Engineer: A tryptophan stands out on a helix at this site, which belongs to a toxin-antitoxin system protein from Propionibacteriaceae. The binder is an antibody Fv.

Target: MRPDVLSSAVAAPFAVFDGHEAFPTLAAKAARLAFGVAEAQAFEDGNKRLALESALLFLEINGAVLDMSQDHAAHLIWSVATKDVSLDQLIIEFSSCITISTV

Starting design: VH: EVQLVQSGAEVKKPGESLKISCKGSGYTFTDKAIGWVRQMPGKGLEWMGIIFPKSSIKLYSPSFQGQVTISADKSITTAYLQWSSLKASDTAMYYCARVRYDRFILLYNLWGQGTLVTVSS VL: DIVMTQTPLSSPVTLGQPASISCRSSQSLLDYDGATQLSWLQQRPGQPPRLLIYEVSNRYSGVPDRFSGSGAGTDFTLKISRVEAEDVGVYYCMQNNPPVGTFGGGTKVEIK

Predicted starting complex, target first:
Amino acid sequence: MRPDVLSSAVAAPFAVFDGHEAFPTLAAKAARLAFGVAEAQAFEDGNKRLALESALLFLEINGAVLDMSQDHAAHLIWSVATKDVSLDQLIIEFSSCITISTV
Amino acid sequence: EVQLVQSGAEVKKPGESLKISCKGSGYTFTDKAIGWVRQMPGKGLEWMGIIFPKSSIKLYSPSFQGQVTISADKSITTAYLQWSSLKASDTAMYYCARVRYDRFILLYNLWGQGTLVTVSS
Amino acid sequence: DIVMTQTPLSSPVTLGQPASISCRSSQSLLDYDGATQLSWLQQRPGQPPRLLIYEVSNRYSGVPDRFSGSGAGTDFTLKISRVEAEDVGVYYCMQNNPPVGTFGGGTKVEIK
């Protein structure tokens, strides 16, 4: 994956417009991160694993886990890469499976 | 026992609708995707599409987009392939397969027995 | 769409002799993740397909070690080191890069 595309994917979850976060929830930020990395695959192929791993790491650093089976997550990211799942749908799917880690 | 059991053979006329089924048992149905494959008489295999039952998210081959509907009912652990208006060219054997994702490598590791669909006037 | 071309169409083989099946894709199957979504399926007469090999060279559970896969990029090979009577059938390569999946045309292995 190209470094400029990766930098954009990492920055996009924290975008602010007119004083409001574009992705206000942790799930929305993780989804935007995964979407950006997976979407870059259309230009460079093969970023599905990085998309999922970066989102999982982001959630872990922020005290959360994605409570989603490996097959569910893989199918979902695959579907983003094929443009069959939108960012809004990805946010919905992640939001339904976020668990906040206690301690 | 882990298996996929498909509905029985169908004999139909052009223009009729049809919904064939693939019932999974012996595993957590919602945790694995189901793919559909066509095999026309005397021909090779054609990938039709895939569905993840828990989310209902589905992908189609471009050749089959708009030609069939793939769906699932997780309450009865069953996936479906459906035509609104059959054509004679839909005559084929139809297989369902369970798909496992191993770090994004798709493994079609369990197959149904097939459903023969015959469409003739 | 990625076109998968198999050769030969038919491979008559003497029992105990090797068979080699070629599969060529219209574009590289190596993705940026380092994975190559290339599988081999076997379809015995009158039976549904069966997974033999995934990710180019990995034998699926229960597949005899006389089956081996190799290749990279656009060129892939399935080899049967010593053909047995039970190996009669049609063999398909399959890729799962976008668009989601396509099969090769198939290679019939038969005993001569």

Analyst: Every structure and binding outcome here is computed, not measured. Numbering runs sequentially along each chain. Binder residues carry VH or VL, and the others are the target's. The reference is the best design so far.

Engineer: If VL Pro98Gly is made, does binding suffer?

Analyst: No, predicted binding improves, and this design becomes the reference. Proline and glycine both only graze Trp78 and Thr82. Elsewhere, VH Ser55 and VH Ser56 gain hydrogen bonds to Glu93, while VH Ile57 leaves His75. A more flexible CDR-L3 may let the Fv settle differently.

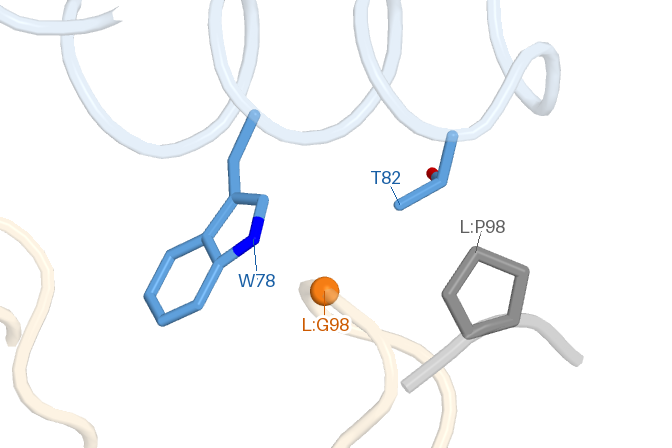
VL Pro98Gly, with the old binder laid onto the new pose, the old side chain gray, the new residue orange, and target Trp78 and Thr82 blue. Here and below, any dashes link polar atoms that lie close in one sampled model; a bond that most other predictions lack is treated as absent in the text.

Engineer: Does the design with VH Phe52Tyr and VH Phe104Tyr bind more tightly than the reference?

Analyst: No, far less tightly by prediction. In the reference, VH Phe52 rests on Asp71, His72 and His75, and VH Phe104 nestles among Lys48, Arg49, Ala74, Ile77 and Trp78. The new design cannot be placed reliably on the target. Burying a hydroxyl may be costly, but this pair cannot tell us which swap is responsible.

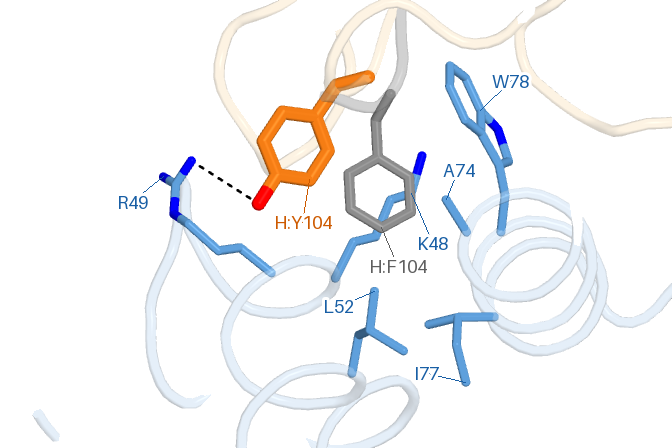
VH Phe104Tyr with target Lys48, Arg49, Leu52, Ala74, Ile77 and Trp78.

Engineer: Would VL Tyr32Asp with VL Val100Arg be preferred over the reference?

Analyst: Yes, it is predicted to bind better, and both swaps carry forward. In CDR-L1, tyrosine hydrogen-bonds to the Ala38 backbone and lies against Gln41, Asn47, Lys48 and Ala81. Aspartate instead bonds to Gln41 and, backbone to backbone, to Gly46. In CDR-L3, arginine forms a salt bridge with Asp84, which valine hardly reaches. Either swap could supply the gain.

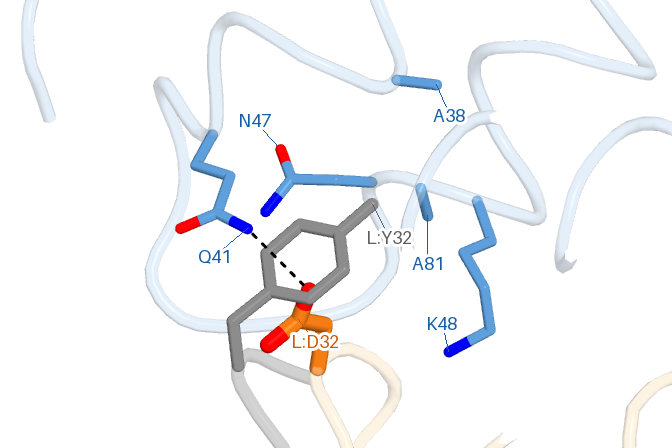
VL Tyr32Asp with target Ala38, Gln41, Asn47, Lys48 and Ala81.

Engineer: What is the expected outcome of VH Lys54Asn?

Analyst: Likely comparable to the reference, which stays. The CDR-H2 lysine hydrogen-bonds to the Asp67 backbone and leans on His72. The shorter asparagine only brushes His72, so those contacts seem dispensable.

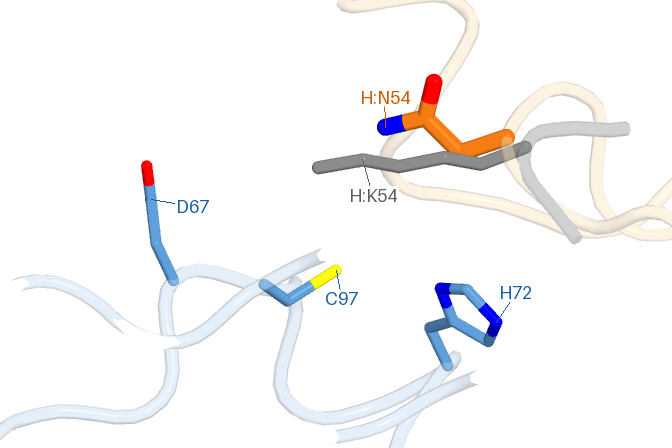
VH Lys54Asn with target Asp67, His72 and Cys97.

Engineer: Does VL Asp33Thr make a better or a worse binder?

Analyst: A far worse binder, as modelled. This CDR-L1 aspartate hydrogen-bonds to the backbone of Asn47, Lys48 and Arg49 and forms a salt bridge with Lys48. Threonine merely skims Gly46. A carboxylate probably suits this spot because backbone NH groups lie exposed where a helix begins.

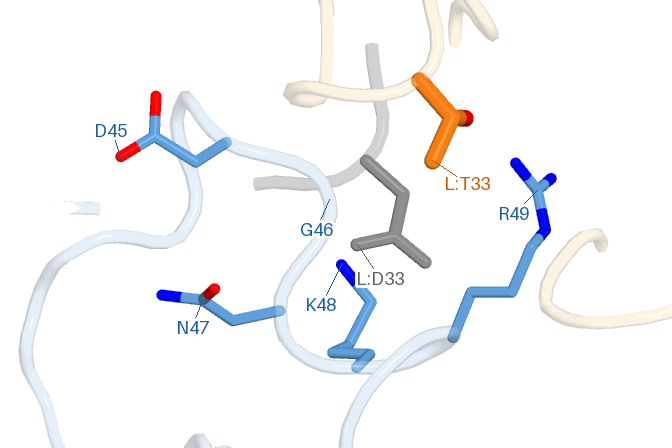
VL Asp33Thr with target Gly46, Asn47, Lys48 and Arg49.

Engineer: If VH Phe52Tyr is made alone, does binding suffer?

Analyst: No, it is predicted to hold steady, and the reference stays. The CDR-H2 ring keeps its three partners and adds hydrogen bonds to Ser69 and the His72 backbone, perhaps only repaying lost bonds to water. That points to VH Phe104Tyr as the trouble in the earlier pair, although the reference has since changed.

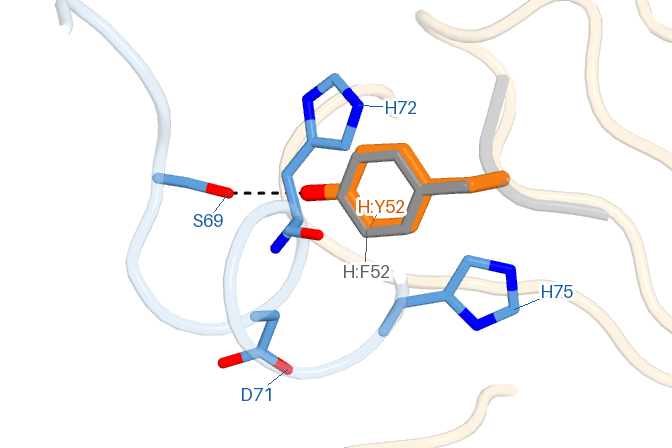
VH Phe52Tyr with target Ser69, Asp71, His72 and His75.

Engineer: Does VL Gly98Leu bind more tightly than the reference?

Analyst: No, computed binding is far weaker. Leucine presses on Thr82, which glycine only grazes, while neighbouring VL Pro99 loses Ser79. Glycine outranks both proline and leucine here, suggesting that the loop needs a small or flexible residue.

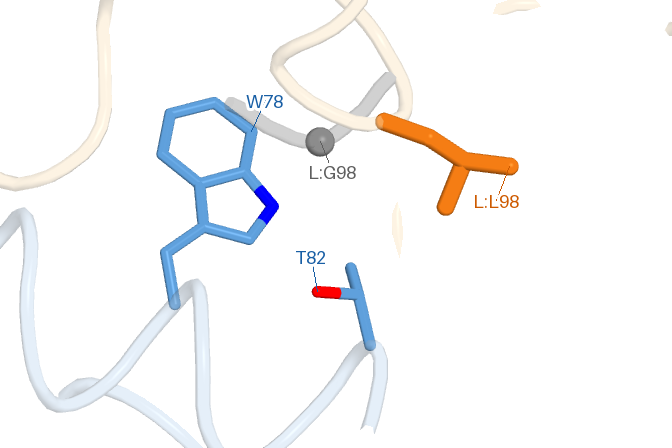
VL Gly98Leu with target Trp78 and Thr82.

Engineer: Would VL Pro99Gly be preferred for engaging the target?

Analyst: No, the reference is predicted to bind better. Proline sits against Trp78, Ser79 and Thr82, whereas glycine scarcely meets Trp78, and VH Tyr101 also loses that tryptophan. The proline ring probably supplies both contact surface and loop shape.

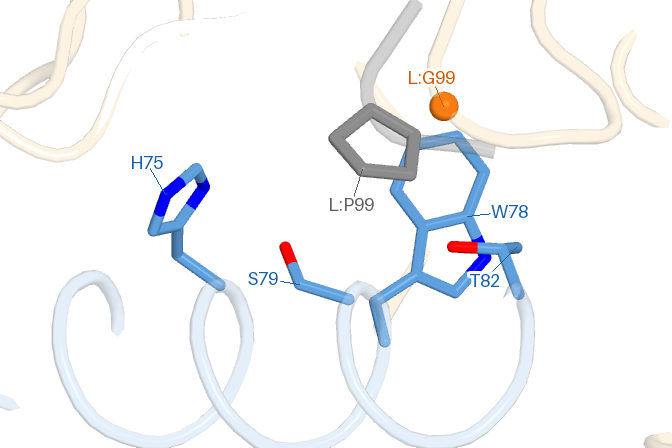
VL Pro99Gly with target His75, Trp78, Ser79 and Thr82.

Engineer: What should I expect from VH Arg100Lys with VH Leu106Phe?

Analyst: Binding is likely comparable, so neither is kept. Both CDR-H3 swaps preserve their chemistry. Lysine, like arginine, hardly reaches Asp71, and phenylalanine takes over leucine's nonpolar contact with Trp78.

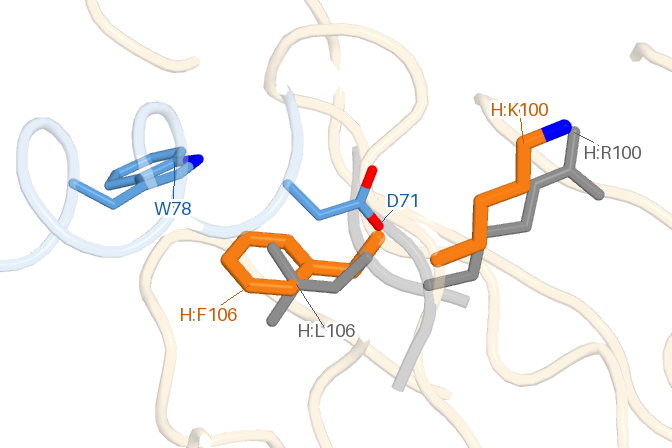
VH Leu106Phe and VH Arg100Lys with target Asp71 and Trp78.

Engineer: Is the binder better or worse with VL Gly34Lys?

Analyst: Neither; predicted binding stays comparable, and glycine remains. Lysine lies against Asp45, which glycine only brushes, but makes no salt bridge. Meanwhile VL Asp33 loses its bond to the Arg49 backbone, so gains and losses may cancel.

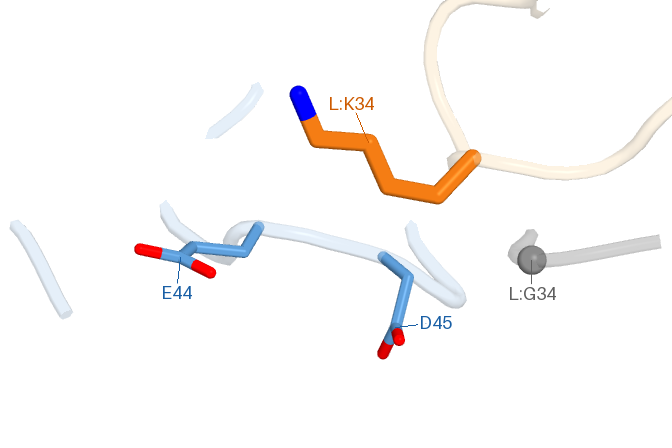
VL Gly34Lys with target Glu44 and Asp45.

Engineer: Would binding suffer with VH Arg100Thr?

Analyst: No, it is predicted to improve, making this the reference. Both residues have only a glancing contact with Asp71, so direct contacts don't explain it. Nearby, VH Phe104 gains Leu52 and a hydrogen bond from its backbone to Trp78, while VH Leu106 loses Trp78. The smaller, branched threonine may reshape CDR-H3.

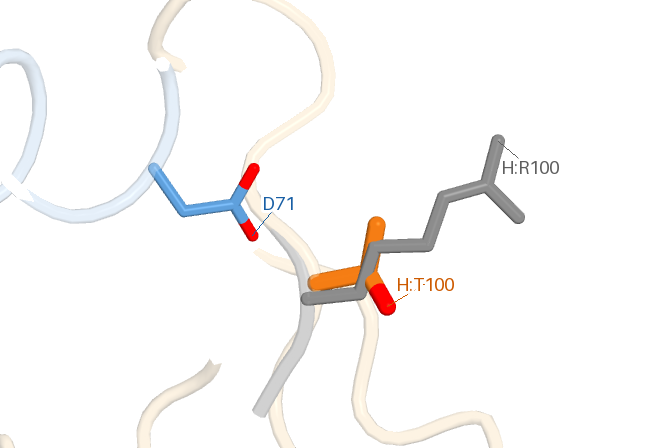
VH Arg100Thr with target Asp71.

Engineer: Does VL Asp31Arg bind more tightly than this reference?

Analyst: No, far less tightly in the prediction. Aspartate forms a salt bridge with Lys48 and rests on Trp78, whereas arginine only skims Asp45 and Trp78. VH Phe104 also loses its newly gained contacts. A positive charge is probably unwelcome beside Lys48.

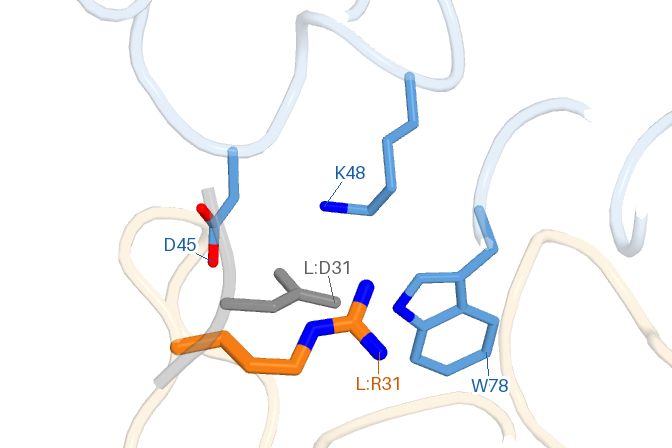
VL Asp31Arg with target Asp45, Lys48 and Trp78.

Engineer: Would VH Tyr101His with VL Asn97Leu be preferred?

Analyst: No, the reference is predicted to bind far better. Histidine keeps tyrosine's contacts with Asp71, Ala74, His75 and Trp78, including the hydrogen bonds. Leucine's backbone bonds to Trp78, which asparagine only grazes. VH Phe104 loses its bond to Trp78 and VL Pro99 leaves His75, but the contacts don't clearly explain so large a drop or single out either swap.

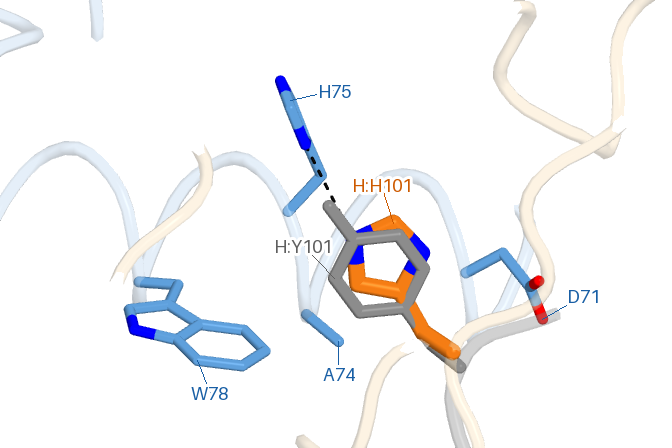
VH Tyr101His with target Asp71, Ala74, His75 and Trp78.

Engineer: What is the expected outcome of VL Asp33Asn with VL Asn97Glu?

Analyst: Likely impaired relative to the reference. VL Asn33 makes a hydrogen bond to the Gly46 backbone, but gives up aspartate's salt bridge and its bonds to Asn47, Lys48 and Arg49. VL Glu97 trades a faint contact with Trp78 for one with Thr82. As with threonine, losing the carboxylate is a plausible cause, though it isn't isolated here.

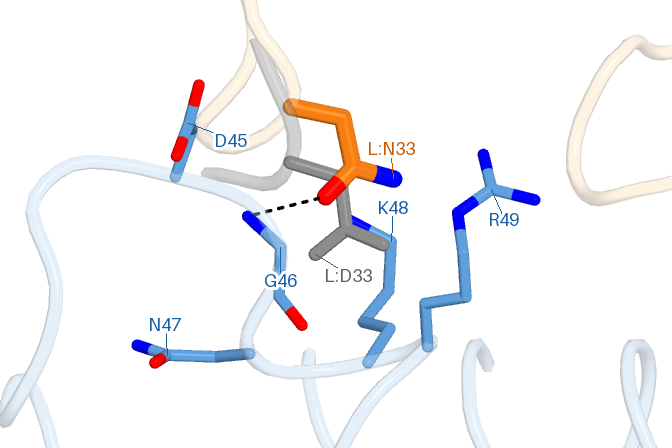
VL Asp33Asn with target Gly46, Asn47, Lys48 and Arg49.

Engineer: Does VL Asn96Thr give a better or a worse binder?

Analyst: Neither; modelled binding is comparable, and the reference stands. Both small polar residues sit at the fringe of Trp78, and no other contacts change.

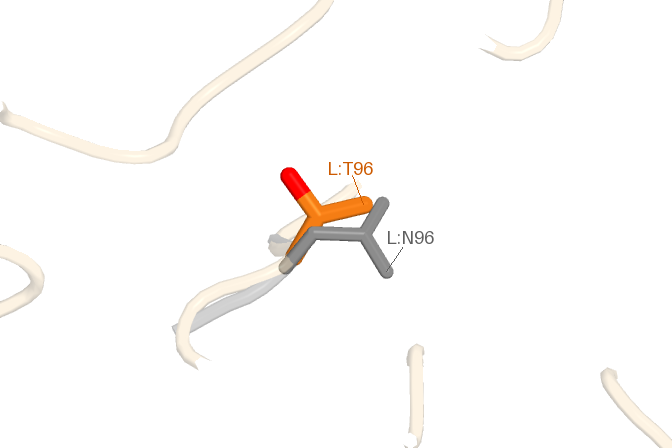
VL Asn96Thr, with no target residue close enough to draw.

Engineer: If VH Tyr101Leu is made, does binding suffer?

Analyst: Yes, predicted binding suffers greatly. Leucine still meets Asp71, Ala74, His75 and Trp78 but cannot make the side-chain hydrogen bond to His75. The histidine design keeps that bond and also fares badly, albeit with a second swap, so tyrosine's large ring may matter along with its hydroxyl.

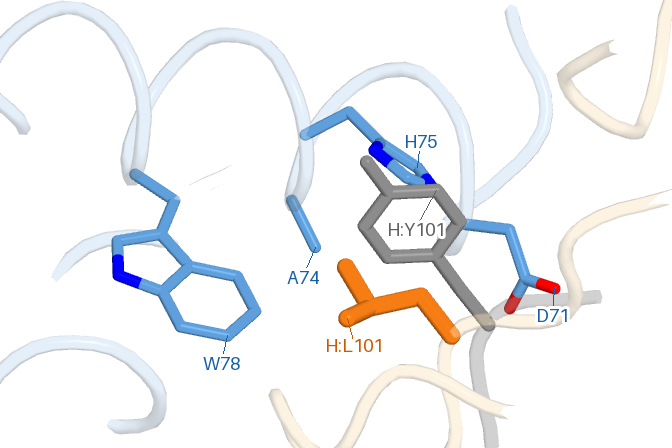
VH Tyr101Leu with target Asp71, Ala74, His75 and Trp78.

Engineer: Does VH Arg103Gly bind more tightly than the reference?

Analyst: No, about as tightly by prediction, so arginine stays. Glycine removes a positive charge close to Arg49 and just brushes Ala74. Either the repulsion is mild, or a looser loop may offset the relief.

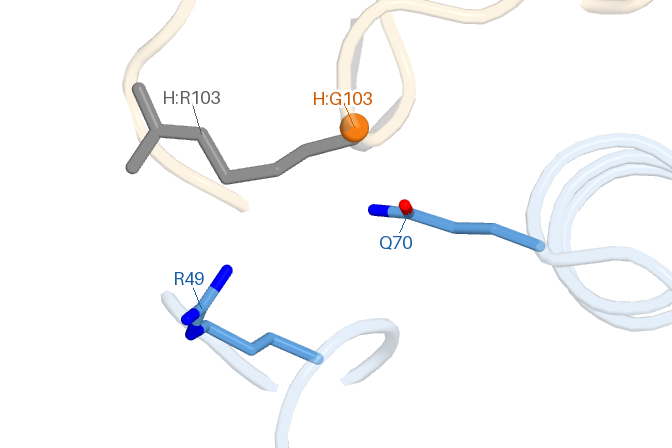
VH Arg103Gly with target Arg49 and Gln70.

Engineer: Which design ranks highest overall?

Analyst: The one carrying VL Pro98Gly, VL Tyr32Asp, VL Val100Arg and VH Arg100Thr. It is predicted to bind far better than the start, with a confidently modelled interface.

Final design: VH: EVQLVQSGAEVKKPGESLKISCKGSGYTFTDKAIGWVRQMPGKGLEWMGIIFPKSSIKLYSPSFQGQVTISADKSITTAYLQWSSLKASDTAMYYCARVTYDRFILLYNLWGQGTLVTVSS VL: DIVMTQTPLSSPVTLGQPASISCRSSQSLLDDDGATQLSWLQQRPGQPPRLLIYEVSNRYSGVPDRFSGSGAGTDFTLKISRVEAEDVGVYYCMQNNGPRGTFGGGTKVEIK

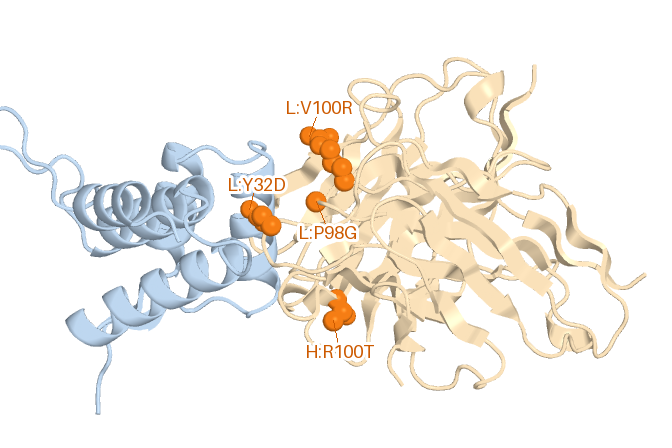
The whole final complex, with the target pale blue, the binder pale orange, and side chains that differ from the start as orange spheres.

Engineer: What does this target want from a binder?

Analyst: The predictions favor aromatic rings against the helix bearing His75 and Trp78, chiefly VH Tyr101 and, on less direct evidence, VH Phe104 without a hydroxyl. VH position 52 accepts phenylalanine or tyrosine. Around Lys48 they favor carboxylates, with VL Asp31 pairing with the charge and VL Asp33 also gripping the backbone. VL Asp32 and VL Arg100, which reaches Asp84, are favored as a pair.

Loop shape seems to matter too, since VL Gly98 and VH Thr100 help with hardly any contact, while VL Pro99 holds its ring against Trp78. Extra hydrogen bonds or contacts alone promise no gain. The predictions argue against a positive charge at VL 31, a neutral residue at VL 33, bulk at VL 98, glycine at VL 99 and a smaller side chain at VH 101.